User: The target is a DUF1579 domain-containing protein from Actinomycetota: MPARVVKVAAGVEETDRPVPVRDDRHQALAVLIGNWINQGETAGGDPILTSDVYEWAPGGFFVVHTAFGKIGEAGVGGVEMIGVDGDGYLSTFYDSFGNVHQSRFEIDGTELRWIGERTRCTVTLADNGTTQLGRHESSADGVTWSPSMTVTLRKTA

The starting minibinder is: SFNDLSKKELLILEEGVQETLATLEKALKKVPPDSPEAKFIIAIMQSFTNQYESNVAPALKQFD

Predicted structure:
């Protein structure tokens, strides 16, 4: 028995949307799941150390990522949600300074990519998926991109 | 394992979570009490506290 997502048009109650079903696209996000220690450096030479936890939200349709730690002397943190969006994925990150950042998220074999308007990150999965090798870039104009951080996430026991 | 981090690294994580929680407390003061926004912020603060208590605080006890 198919379930329906409520569709609202001009105040008319009608349900003809397909109900979301968890499938291989959602399961592909499992490569992120775990407790990770993130270490690295900014382009300016500041050390990075954070705790990063990725876990399934209830229902298994979204991955929730929480992070806290420091970059140089600055405390940093945030909450990210990643889920299927159309033919791809959407990442929404809420940082500890009150900003909201949206990125397209892509999985391509052992390469993961976050692609935002002014920031992007490419991750290579290594060591049977227990290491993430991340390269972050930023852009002032969306055209010219510069390295901003290089990081390694290692999954804890 | 968090037990493989140095004491200095664990203290950095402790400072990071303390600063994140302090920032969330300031955000909490900007929204109506008992609002959906306030409840969301409190839930996030509890999640960060739980992660500190589960992962960082026990590892720091190696150095007691």
């Amino acid at each position: 028995m198919p379930a329906r997502v409520v569709k609202v048009a001009a105040g008319v109650e009608e349900t003809d949307r397909p109900v979301p079903v968890r499938d291989d696209r959602h399961q592909a996000l499992a490569v992120l799941i775990g407790n990770w220690i993130n270490q690295g450096e900014t382009a300016g030479g500041d050390p990075i150390l954070t705790s990063d936890v990725y876990e399934w939200a209830p229902g298994g349709f979204f991955v929730v990522h929480t992070a806290f730690g420091k970059i140089g002397e600055a405390g940093v943190g945030g909450v990210e949600m990643i889920g299927v969006d159309g033919d791809g994925y959407l990442s929404t990150f809420y940082d500890s300074f009150g900003n909201v950042h949206q990125s397209r998220f892509e999985i391509d074999g052992t390469e993961l990519r976050w692609i935002g308007e002014r920031t992007r990150c490419t991750v290579t999965l290594a060591d049977n998926g227990t290491t993430q090798l991340g390269r972050h870039e930023s852009s002032a104009d969306g055209v010219t991109w510069s390295p901003s951080m290089t990081v390694t996430l290692r999954k804890t026991a | 394992s968090f037990n493989d981090l140095s004491k200095k690294e664990l203290l950095i994580l402790e400072e990071g979570v303390q600063e994140t929680l302090a920032t969330l407390e300031k955000a909490l003061k900007k929204v109506p009490p008992d609002s959906p926004e306030a409840k969301f912020i409190i839930a996030i603060m509890q999640s960060f506290t739980n992660q500190y208590e589960s992962n960082v605080a026990p590892a720091l006890k190696q150095f007691d």

Where do they meet?

Model: The binder lays two helices across the target's strands. Helix 1 runs past target L49, F68, K70 and G75, helix 2 covers target V53, T66, F68 and V79, and the N-terminal loop rests on target I37. Every structure and binding change here is computed by a model, not measured.

User: What do F2->V and E19->D do in the first round?

Model: Computed binding goes down, so the start remains the working design. In the binder's loop, valine keeps target I37 and T156 but loses S51. On helix 1, the shorter aspartate gives up a salt bridge to target K70 and a hydrogen bond to the G75 backbone. Either loss could matter.

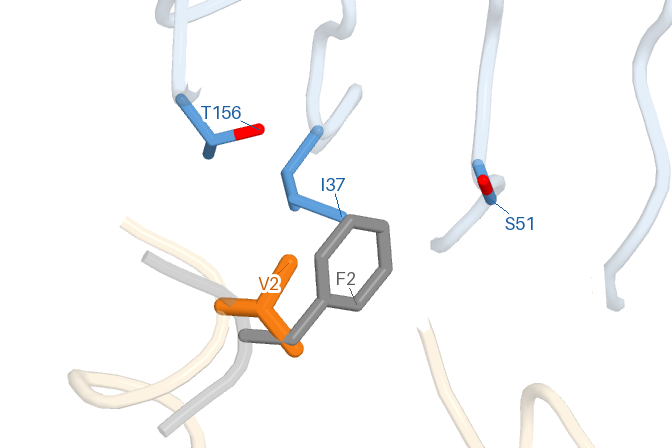
F2->V beside target I37, S51 and T156, with the old side chain gray, the new one orange and target residues blue. Only one of the repeated predictions is pictured each time, with dashes for its possible hydrogen bonds; the description keeps to bonds found in a majority of the models.

User: What about F2->N with F48->N?

Model: This variant is predicted to bind far worse and is dropped. On helix 2, F48 spreads over target T66, A67, F68 and V79, whereas the small, polar asparagine reaches only T66. Binder N2 retains only target I37. Lost hydrophobic packing is the likely cost.

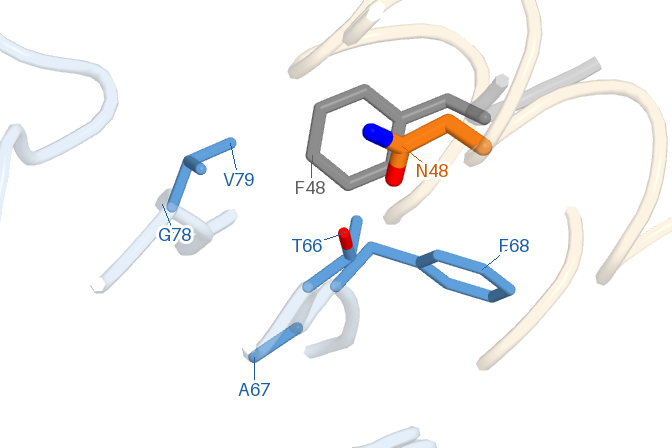
F48->N with target T66, A67, F68 and V79.

User: And S47->R alone?

Model: It is predicted to boost binding and joins the working design. Serine on helix 2 only grazes target T66. Arginine lies against target V64 and T66 and forms a salt bridge with E55, so both its length and its charge appear useful.

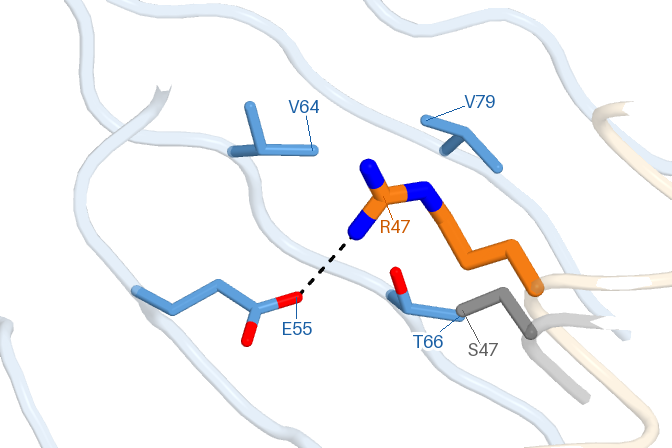
S47->R with target E55, V64, T66 and V79.

User: How do F2->L and T20->Q fare?

Model: Computed binding goes up, and both are kept. On helix 1, glutamine preserves threonine's hydrogen bond to the target's V76 backbone, adds one to S96, and nestles against V76 and G77. Leucine still covers target I37 and T156, though not S51. Glutamine's reach is a plausible reason, but this round cannot separate the two.

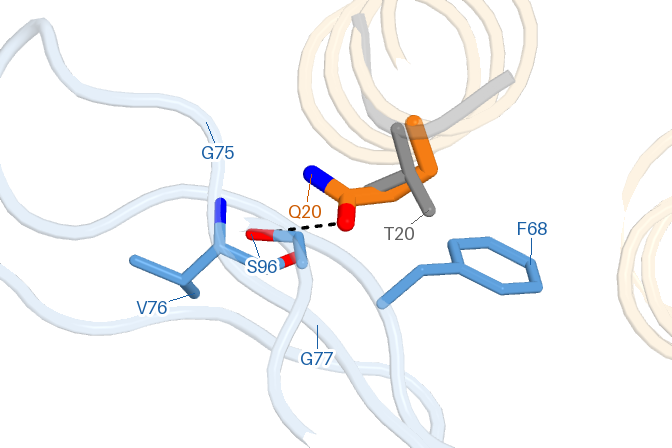
T20->Q with target V76, G77 and S96.

User: What happens with E19->D and Q20->D?

Model: The pair is predicted to be harmless but no improvement, so the working design stands. Binder D19 loses the bridge to target K70 and the bond to G75. Binder D20 still bonds to target S96 but no longer to the V76 backbone. The contacts don't explain why these losses cost so little.

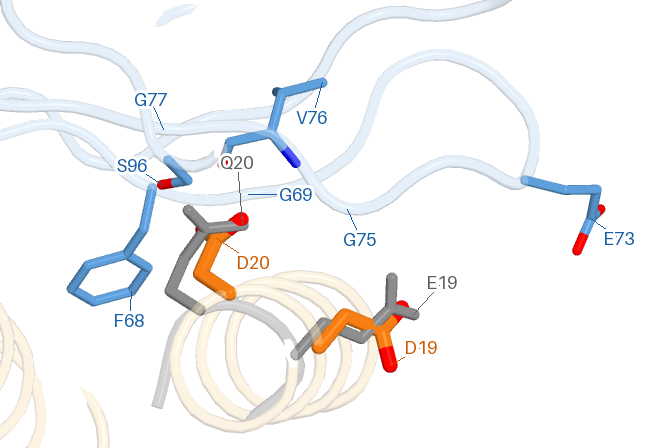
Q20->D and E19->D with target G75, V76, G77 and S96.

User: And E9->R with R47->K?

Model: This is expected to be a weaker binder, and neither substitution stays. On helix 1, R9 meets target Q39 and L49 as glutamate does. Lysine keeps the bridge to target E55 but loses V64 and the hydrogen bond to T66. Charge alone may not replace arginine, although the charge reversal at binder position 9 could also be responsible.

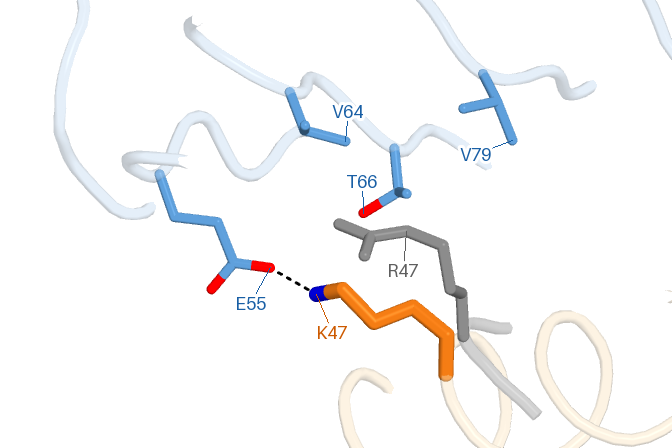
R47->K with target E55, V64 and T66.

User: What do V17->I and R47->L give?

Model: Computed binding goes down sharply, so both are discarded. Isoleucine on helix 1 sits against target F68, just as valine does. Leucine touches target V79 but abandons E55, V64 and T66. Its inability to form polar bonds may contribute, as may the extra bulk at binder position 17.

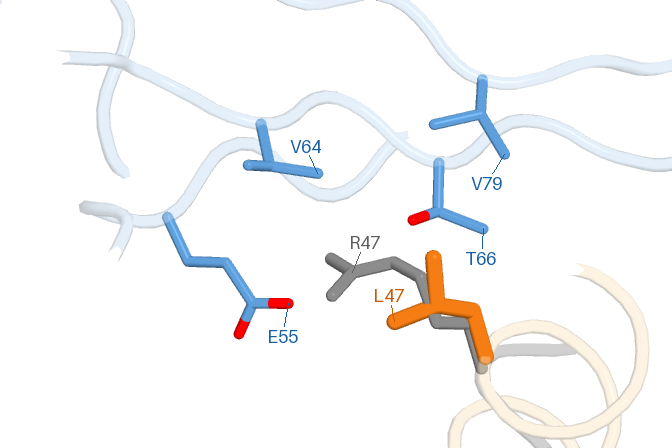
R47->L with target E55, V64, T66 and V79.

User: How about S1->Y and F48->I?

Model: They are predicted to diminish binding greatly and are left out. Tyrosine at the binder's tip loses a backbone hydrogen bond with target T156. Isoleucine scarcely reaches target T66 and F68, while phenylalanine covers both, plus G78. This suggests that the patch needs a broad ring as well as hydrophobicity.

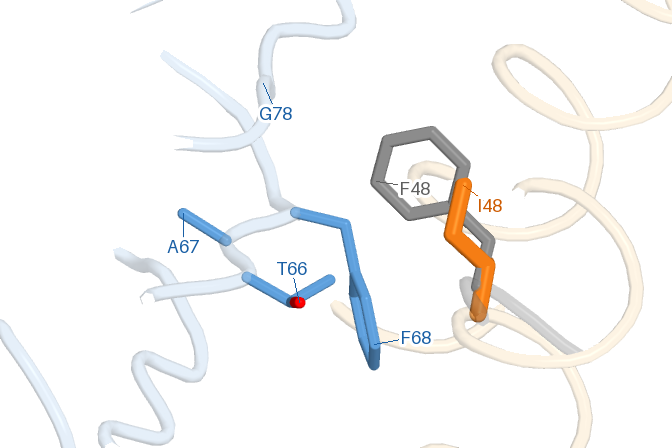
F48->I with target T66, F68 and G78.

User: What comes of G16->S with R47->S?

Model: The variant is predicted to bind much worse, leaving the working design unchanged. On helix 1, S16 gains contact with target F68 and a hydrogen bond to the G69 backbone. However, binder S47 cannot bridge to target E55, and binder E19 loses its bridge to target K70. Reversing the earlier arginine gain probably accounts for part of the drop.

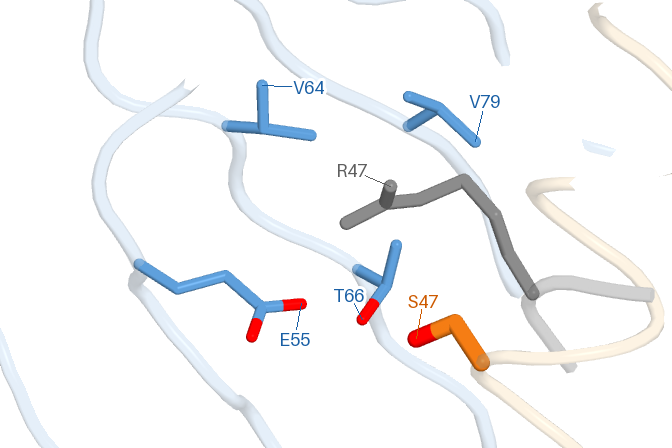
R47->S with target E55, V64 and T66.

User: And V17->L with N55->H?

Model: The pair is predicted to be harmful and is not kept. Leucine maintains contact with target F68. Histidine on helix 2 hydrogen-bonds to target N35, which the original asparagine hardly reaches. These contacts leave the decline unexplained.

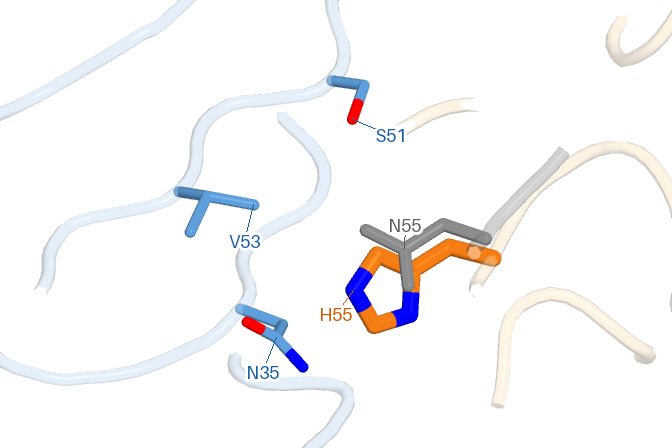
N55->H with target N35, S51 and V53.

User: What is the effect of I12->W and V56->F?

Model: Computed binding goes down steeply, and both are set aside. Tryptophan on helix 1 adds target P47 and G72 to L49 and K70. Phenylalanine on helix 2 adds target I37 and S51 to F68. Meanwhile, binder L13 loses those same I37 and S51 contacts, and binder S1 loses its bond to target T156. The large rings may displace their neighbors.

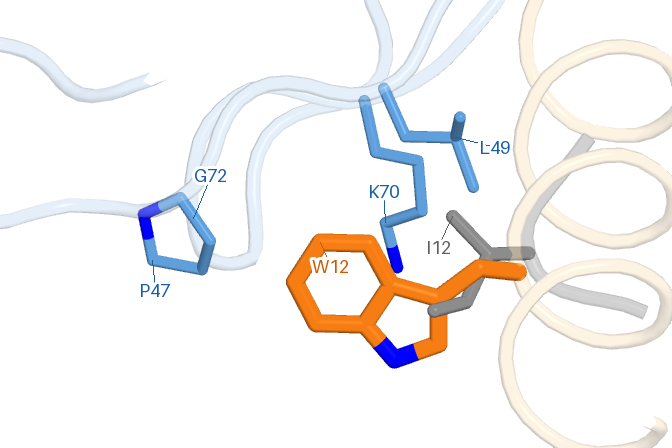
I12->W with target P47, L49, K70 and G72.

User: How does a round with V17->F and Q20->S turn out?

Model: Predicted binding is about level, so the working design holds. Serine keeps the bond to the target's V76 backbone but loses G77 and S96. Binder F17 still meets target F68, now joined by binder Y52. Added aromatic packing might offset what serine gives up.

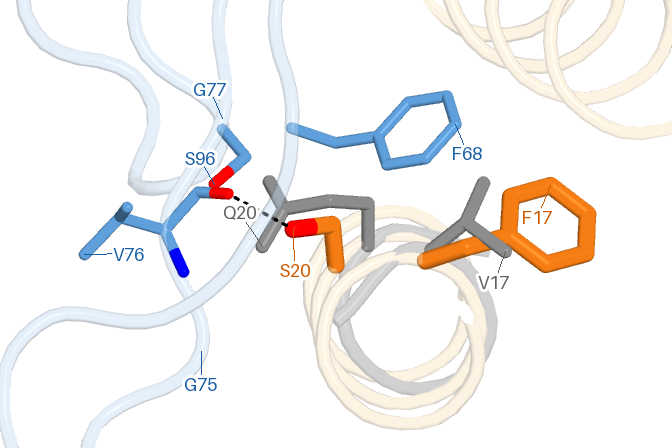
Q20->S and V17->F with target F68, V76, G77 and S96.

User: What about S1->L and Q20->T?

Model: This is expected to be a weaker binder and is passed over. Leucine loses the backbone bond to target T156. Threonine still bonds to target V76 but touches S96 without a hydrogen bond. Binder Q51 also loses its bonds to target S51, so several losses could contribute.

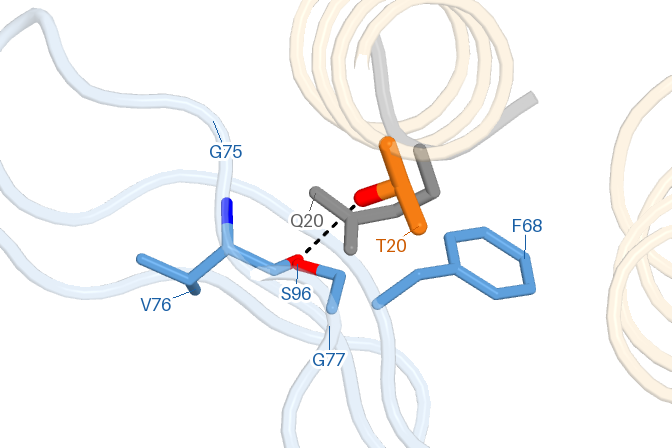
Q20->T with target V76, G77 and S96.

User: And Q20->T paired with L5->W?

Model: Computed binding goes down here too, and neither is adopted. Tryptophan in the binder's loop keeps target I37 and adds Q39, while threonine again lacks the bond to target S96. The shared substitution casts suspicion on threonine, though neither round isolates it.

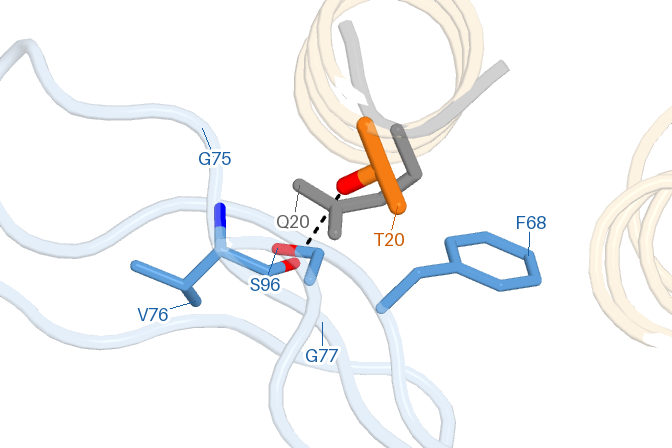
Q20->T near target G75, V76, G77 and S96.

User: What do R47->M and Q51->V do?

Model: Together they are predicted to be harmless, with no gain, so the working design keeps R47 and Q51. Methionine trades target E55, V64 and T66 for V79. Valine, also on helix 2, stays against target V53, T66 and F68 but loses hydrogen bonds to S51 and T66. A nonpolar pair may compensate by being easier to bury, so the salt bridge seems dispensable in this setting.

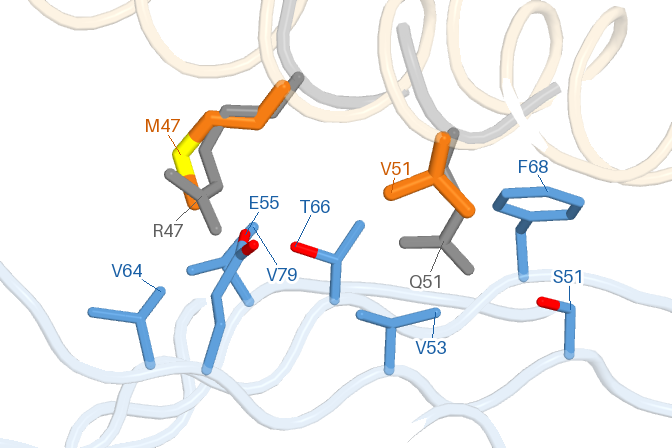
Q51->V and R47->M with target V53, E55, T66, F68 and V79.

User: And A27->R with N55->L?

Model: They are predicted to be helpful, and both are carried forward. Alanine on helix 1 has no lasting target contact, whereas arginine hydrogen-bonds to the target's S96 backbone and lies against F97. Binder L55, like asparagine, only skims the target. Binder Q20 also swaps a backbone bond from target V76 to G75. Arginine's reach into the target loop is the visible gain, but leucine may contribute.

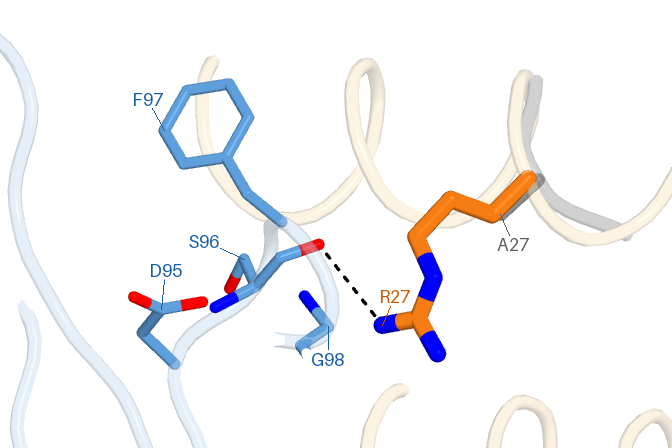
A27->R with target S96 and F97.

User: Which design is best overall?

Model: The one carrying F2->L, T20->Q, A27->R, S47->R and N55->L is predicted to bind far better than the start, with a confidently modelled interface. Its sequence is: SLNDLSKKELLILEEGVQEQLATLEKRLKKVPPDSPEAKFIIAIMQRFTNQYESLVAPALKQFD

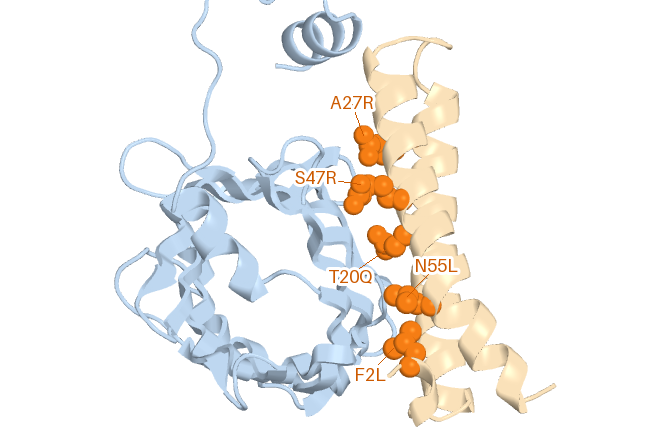
The final complex, with the target pale blue, the binder pale orange and side chains that differ from the start as orange spheres.

User: What does this target want from a binder?

Model: The predictions favor a hydrophobic center bordered by long polar side chains. In the center, binder F48, V17 and V56 gather around target F68, while binder I12 and L13 cover target L49. An aromatic ring seems preferred at binder position 48, though both replacements come paired with other substitutions.

At the border, binder R47 facing target E55 has the clearest support, although methionine is tolerated there alongside binder V51. The predictions also favor binder Q20 and R27 reaching toward target S96 and F97, with aspartate or serine at position 20 tolerated in particular pairings. Binder E15 and E19 complement target K70, though the E19 bridge is not always needed.

They argue against smaller side chains at binder position 48, serine at 47, probably threonine at 20, and bulky rings at 12 and 56 together. Extra contacts alone do not ensure better computed binding, especially when they come at a neighbor's expense.